# Nanobody substitutions against a ChbG/HpnK family deacetylase

The target is a ChbG/HpnK family deacetylase from Bacillota.

Target sequence: MVETKLIIRADDLGYSDAVNIGIERSVHKGIINNVGVMVNMPTTLDGLSMIRDTKVCLGLHVVISSGRPLLNPKFIPSIVDDDGAFLSSADYRKAPNDFVNLDEVILEIEAQYQKFIELVGRKPDYFEGHAVVSDNFFKGLLVVAKCHQLNLLQVTLNSGRPSLLFKGHSLHVFMEGMNKDYNPYQTVLLNR

Starting nanobody, numbered sequentially along the chain: EVQLVESGGGLVQAGGSLRLSCAASGRTDDILGMGWFRQAPGKERTFVARILDSGGSTYYADSVKGRFTISRDNAKNTVYLQMNSLKPEDTAIYYCAAPARGRLSASGEYWGQGTQVTVSS

A model of the two together, with the target as the first chain:
Amino acid sequence: MVETKLIIRADDLGYSDAVNIGIERSVHKGIINNVGVMVNMPTTLDGLSMIRDTKVCLGLHVVISSGRPLLNPKFIPSIVDDDGAFLSSADYRKAPNDFVNLDEVILEIEAQYQKFIELVGRKPDYFEGHAVVSDNFFKGLLVVAKCHQLNLLQVTLNSGRPSLLFKGHSLHVFMEGMNKDYNPYQTVLLNR
Amino acid sequence: EVQLVESGGGLVQAGGSLRLSCAASGRTDDILGMGWFRQAPGKERTFVARILDSGGSTYYADSVKGRFTISRDNAKNTVYLQMNSLKPEDTAIYYCAAPARGRLSASGEYWGQGTQVTVSS
Repeated sequence: MVETKLIIRADDLGYSDAVNIGIERSVHKGIINNVGVMVNMPTTLDGLSMIRDTKVCLGLHVVISSGRPLLNPKFIPSIVDDDGAFLSSADYRKAPNDFVNLDEVILEIEAQYQKFIELVGRKPDYFEGHAVVSDNFFKGLLVVAKCHQLNLLQVTLNSGRPSLLFKGHSLHVFMEGMNKDYNPYQTVLLNR
Repeated sequence: EVQLVESGGGLVQAGGSLRLSCAASGRTDDILGMGWFRQAPGKERTFVARILDSGGSTYYADSVKGRFTISRDNAKNTVYLQMNSLKPEDTAIYYCAAPARGRLSASGEYWGQGTQVTVSS
């Protein structure tokens, strides 16, 4: 007999006040049971306070394409612009080769992990990365997740269809509202 | 609560060499790497070189590549900057810096007090 469990998650807590409010409402209505937290954004602490009395699963949503790094940009020059902000998703996608330095991105991922513990008061329940076209970013996520014995939940697109890597298995992801309007929900079916 | 202490600065003739040291103490497990910055008179502080704890990866400013070498003592907590073929334009106060993990420093990094390097023509 196969037992199917649903993971219903929202990404990008901390992205904006509007995203935080949407996540808060969905958590309190019982619609979502997993939230990915961006720790480098100005509204992250406010977003966390809105759901602090809930029992949702909290993951680290690692970002190298929005906002500013936690580390001094001069230690991680391969992932920042001249102003010290992260490069955009378009910058990673347009490059002919992966310019991300693996050692540098590992340092920033580790800093975001430590910041999560500072803000939340405990280790994340899982690890994931905001979508960026870079093999070295993915390798960095695996290194840091493995170092801390955490599962990596990374959504990828296979043949234009989103899929999730979980404990070495590729799972299909049902993502509502992936159009231009932001929708924080993701539904993952786990087959055992 | 990491303290960084630079040493090795001084006066040297153009073409000469100096070796700077930066010793870290305190909660050194909070440091992810160490680097050097410099500030010439009347100018803003600029990057020189850094070395990461993971893998020993190095990175140099273009103006010092091939002349300066950053290295780390295997006993750890001390980083060196070997400066060869020094030029008058290398005259500056040299600062050691270390990036903090996300919760460990109010400013996000630790800085030393600086050491003067003067290169005479």

All structures and outcomes here are computed predictions, not measurements.

## Round 1: P99H and R103V

If we introduce P99H and R103V, we see far looser predicted binding. In the starting design, our first reference, CDR3 residues P99 and R103 rest against target F75 and E118, respectively. The variant cannot be placed reliably, so contacts do not explain the loss.

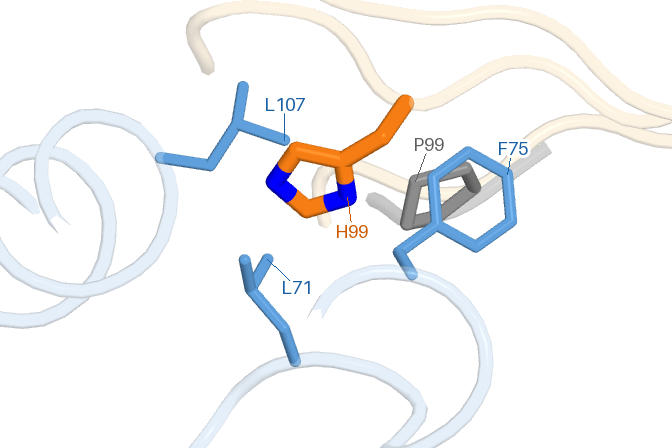
P99H beside target L71, F75 and L107, with the old side chain gray, the new orange and target residues blue. Only one of the repeated predictions is pictured each time, with dashes for its possible hydrogen bonds; a bond that most other predictions lack is treated as absent in the text.

## Round 2: G35K and P99L

If the binder undergoes G35K and P99L, the complex is expected to form far less readily. G35 in CDR1 grazes target F75, on which binder P99 also rests. Larger side chains may crowd that ring, although no dependable model shows this.

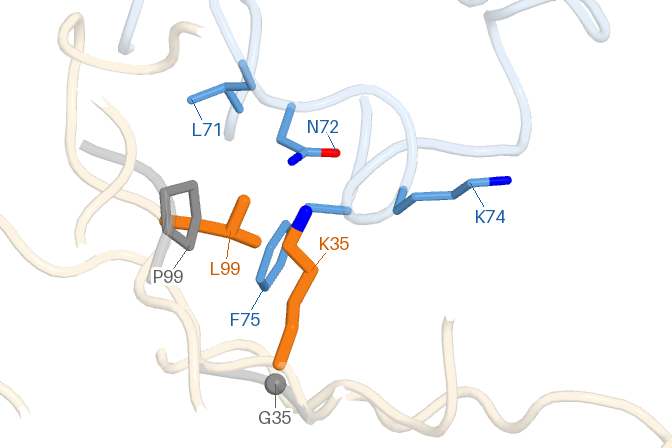
P99L and G35K, overlaid on the reference pose, near target L71, N72, K74 and F75.

## Round 3: R50Y and Y59P

R50Y and Y59P are predicted to leave the nanobody binding far less tightly. In the reference CDR2, R50 lies against target F75 and forms a salt bridge with E104, while binder Y59 meets target P77. The variant's placement is uncertain, but tyrosine lacks arginine's charge and proline may distort the backbone.

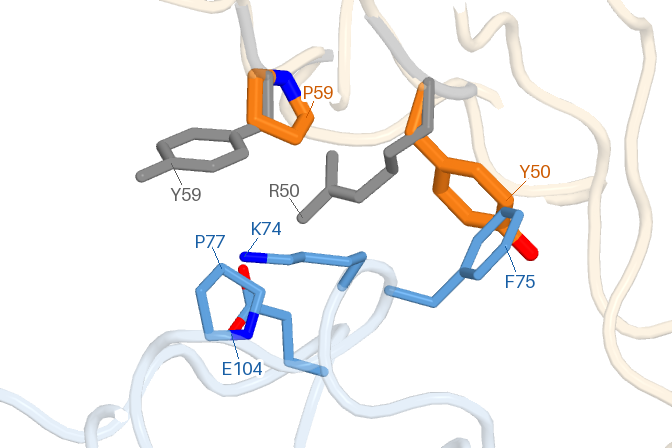
R50Y and Y59P, overlaid on the reference pose, near target K74, F75, P77 and E104.

## Round 4: G33A and L104T

Bearing G33A and L104T, the nanobody is predicted to bind more strongly. In CDR1, alanine's methyl group settles against target F75, which glycine only brushes. In CDR3, T104 meets target E118, whereas leucine has no lasting partner. Either gain may outweigh the contacts lost by binder L52 (target E104 and L107) and R103 (target E118). This variant becomes the reference.

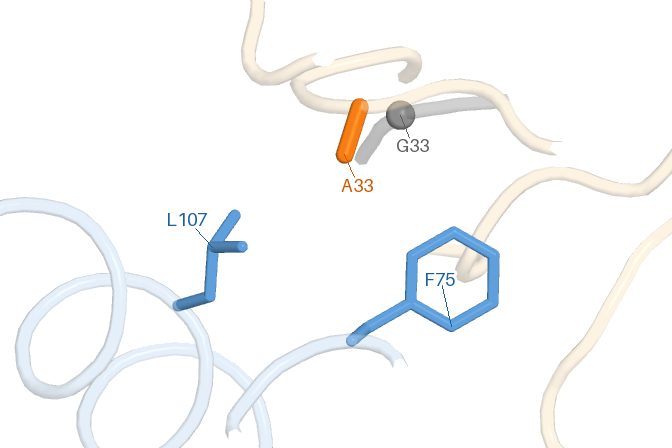
G33A beside target F75 and L107.

## Round 5: P99H and S107V

For P99H with S107V, the computed effect on binding is highly favorable. H99 retains proline's contact with target F75, adds L71 and N72, and hydrogen-bonds to the N72 backbone. Binder S107 only skims target L70, whereas valine presses a nonpolar surface against target A111 and Q114. Binder L52 also recovers its lost contacts, and A106 reaches target K115.

Both substitutions enter the reference. Histidine is evidently acceptable here, so the loss in round 1 may reflect R103V or the different surrounding residues.

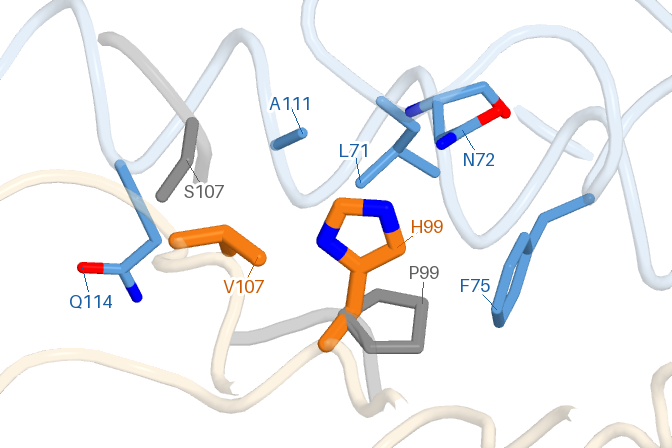
P99H and S107V among target L71, N72, F75, A111 and Q114.

## Round 6: L32F and Y59G

Introducing L32F and Y59G gives much looser modelled binding. In CDR1, the bulkier F32 trades target L107 for E110, A111 and Q114, while G59 gives up target P77. Binder R101 also loses its salt bridge to target E110. Any of these changes could contribute.

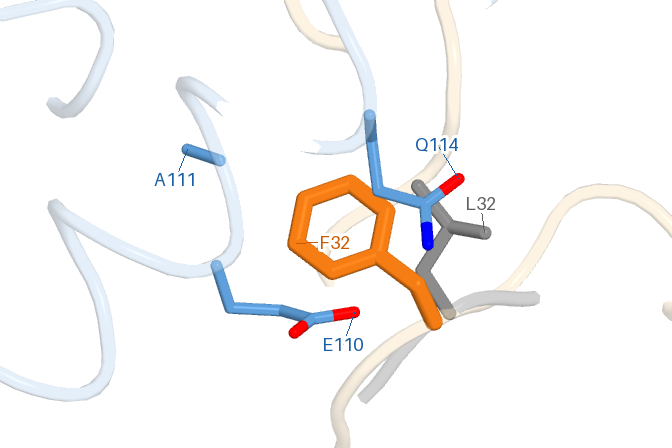
L32F near target E110, A111 and Q114, with the reference binder overlaid on the new pose.

## Round 7: L32A and R50T

With L32A and R50T, the complex is predicted to form much less readily. No trustworthy arrangement emerges. The shorter side chains plausibly fall short of their former target partners: L107 for binder L32, and F75 and E104 for binder R50.

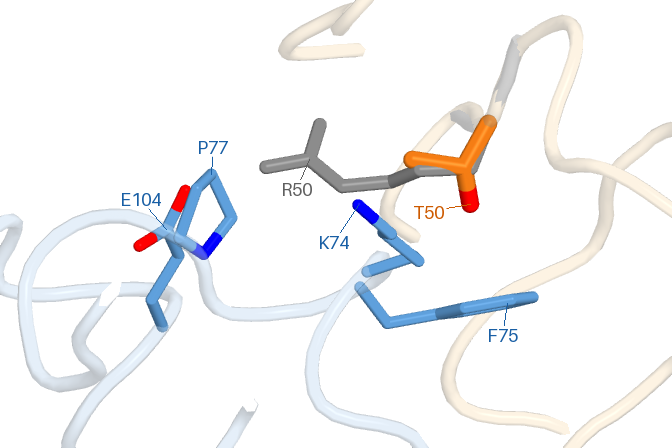
R50T, overlaid on the reference pose, near target K74, F75, P77 and E104.

## Round 8: A33L and S105Y

A33L and S105Y are expected to leave the nanobody bound far less tightly. L33 touches target F75 as alanine does, and Y105 in CDR3, like serine, merely grazes target Q114. Binder L52 loses target E104, but binder F47 and R101 gain contacts, so the size of the loss is unexplained.

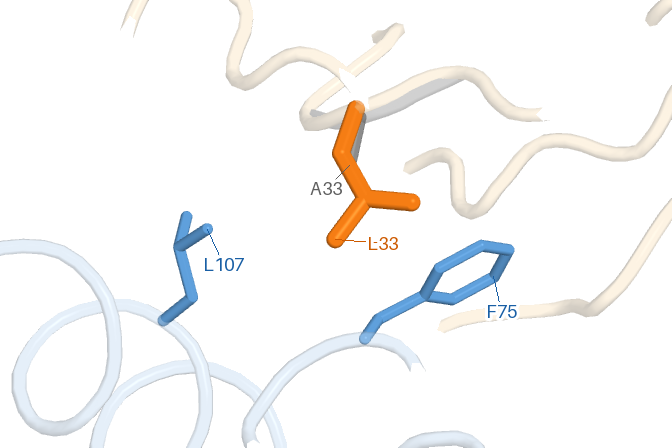
A33L beside target F75 and L107.

## Round 9: Y59F and S105T

Bearing Y59F and S105T, the nanobody binds with roughly unchanged predicted strength. F59 keeps the contact with target P77, suggesting that tyrosine's hydroxyl is dispensable, and T105, like serine, stays at the fringe of target Q114 and E118. Neither substitution is retained.

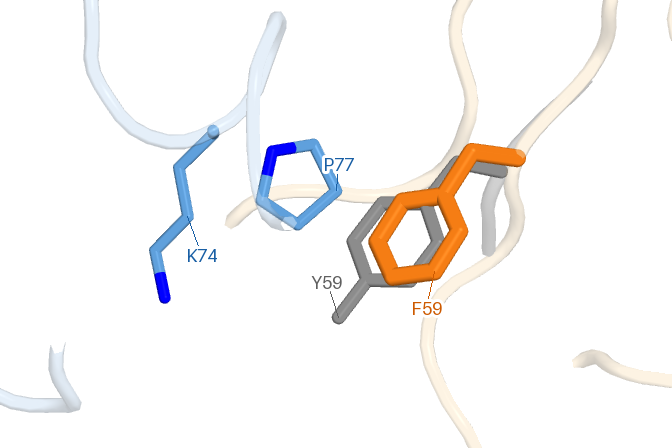
Y59F beside target K74 and P77.

## Round 10: L52I and A106G

The computed effect of L52I with A106G is favorable for binding. I52 keeps leucine's target partners, D103, E104 and L107. G106 loses alanine's contact with target K115 but preserves its backbone hydrogen bond to target E118. Binder A33, R50 and S57 gain packing against target L107, E104 and D103, respectively, suggesting a closer fit that either substitution could cause. Both join the reference.

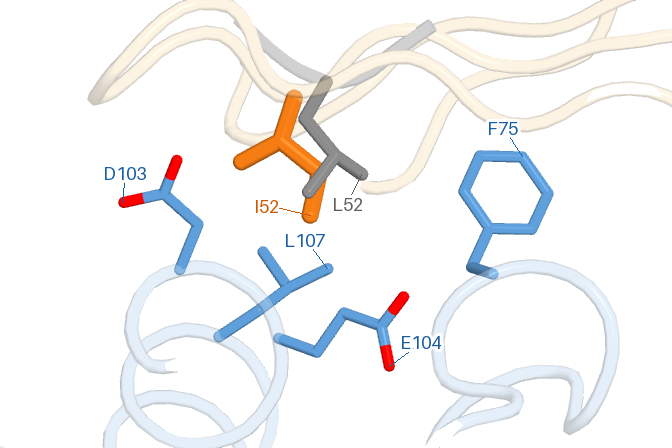
L52I among target F75, D103, E104 and L107.

## Round 11: R50G and S105D

If we introduce R50G and S105D, predicted binding becomes far looser. Glycine forfeits arginine's salt bridge to target E104 and its packing and hydrogen bond with F75, and the binder sits differently. D105 loses serine's slight contact with target E118, whose like charge may repel it.

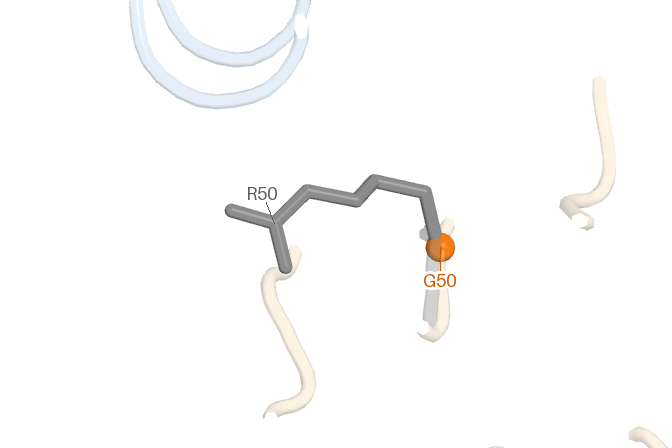
R50G, with the reference binder overlaid on the new pose and no target residue near enough to draw.

## Round 12: S54Q and H99T

If the binder undergoes S54Q and H99T, the complex is expected to form far less readily. S54 in CDR2 only brushes target D103, whereas H99 engages target L71, N72 and F75. Threonine may be too short to replace histidine, but the variant's position is unresolved and neither substitution is isolated.

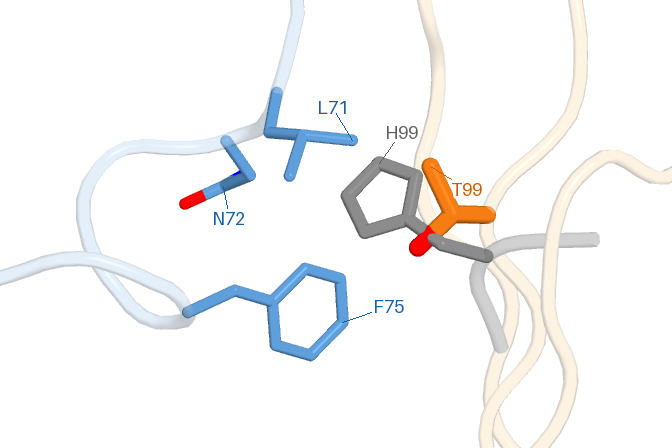
H99T beside target L71, N72 and F75.

## Round 13: G55H and H99K

By prediction, G55H and H99K leave the nanobody binding much less tightly. No reliable complex results. Flexible lysine may poorly mimic the ring lying against target L71, N72 and F75, while H55 adds bulk where CDR2 skims target D103.

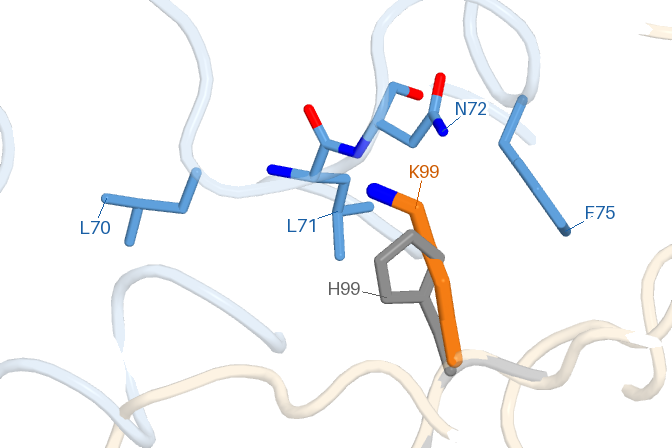
H99K, overlaid on the reference pose, near target L70, L71, N72 and F75.

## Round 14: G56K and E109R

Carrying G56K and E109R, the nanobody is predicted to bind far less strongly. In the reference, G56 in CDR2 grazes target D103, and E109 in CDR3 hydrogen-bonds to target N72. Arginine's side chain cannot accept a hydrogen bond as glutamate does, which may matter, though the variant has no dependable placement.

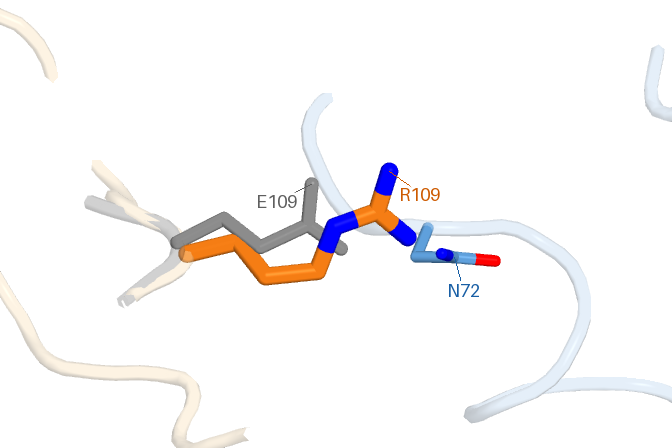
E109R, overlaid on the reference pose, near target N72.

## Round 15: G35W and R50I

For G35W with R50I, the computed effect on binding is highly unfavorable. The binder relocates, with W35 against target L142 and K146, and I50 scarcely reaching L142. Crowding at target F75 or loss of the salt bridge to E104 could explain the move.

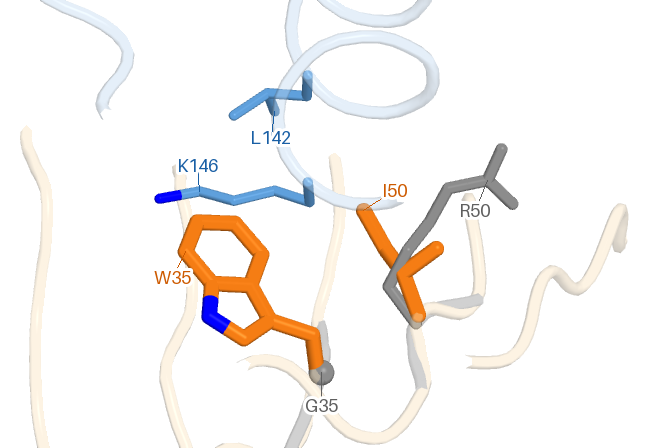
R50I and G35W near target L142 and K146, with the reference binder overlaid on the new pose.

## What the predictions favor

The best design comes from round 10 and carries G33A, L52I, P99H, L104T, A106G and S107V. Its interface is confidently modelled, and its predicted binding is far better than at the start.

Final sequence: EVQLVESGGGLVQAGGSLRLSCAASGRTDDILAMGWFRQAPGKERTFVARIIDSGGSTYYADSVKGRFTISRDNAKNTVYLQMNSLKPEDTAIYYCAAHARGRTSGVGEYWGQGTQVTVSS

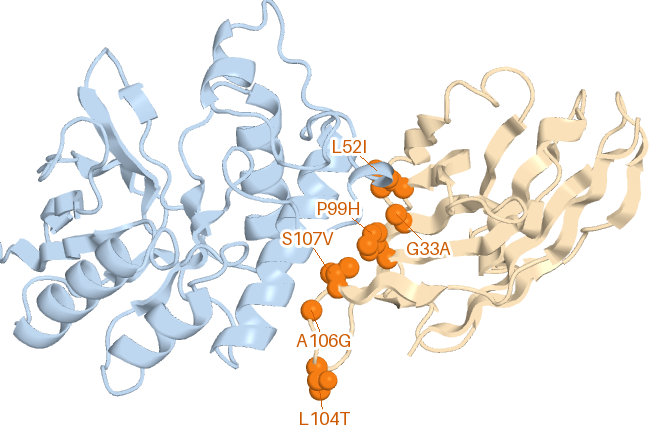
The final complex, with the target pale blue, the binder pale orange and substituted side chains as orange spheres.

The predictions favor a binder that covers the target's hydrophobic L71, F75 and L107 with well-fitted nonpolar side chains, here L32, A33, F37, I52 and V107. An aromatic ring at binder position 59 suits target P77. Polar anchors complete the interface: binder R50 pairs with target E104 and the F75 backbone, H99 and E109 with target N72, R101 with target E110, and the G106 backbone with target E118.

The predictions disfavor replacing binder R50 or L32, exchanging H99 for threonine or lysine, reversing the charge at 109, removing the aromatic ring at 59, and placing large residues at 33 or 35. Because every round pairs substitutions, each of these preferences remains an inference.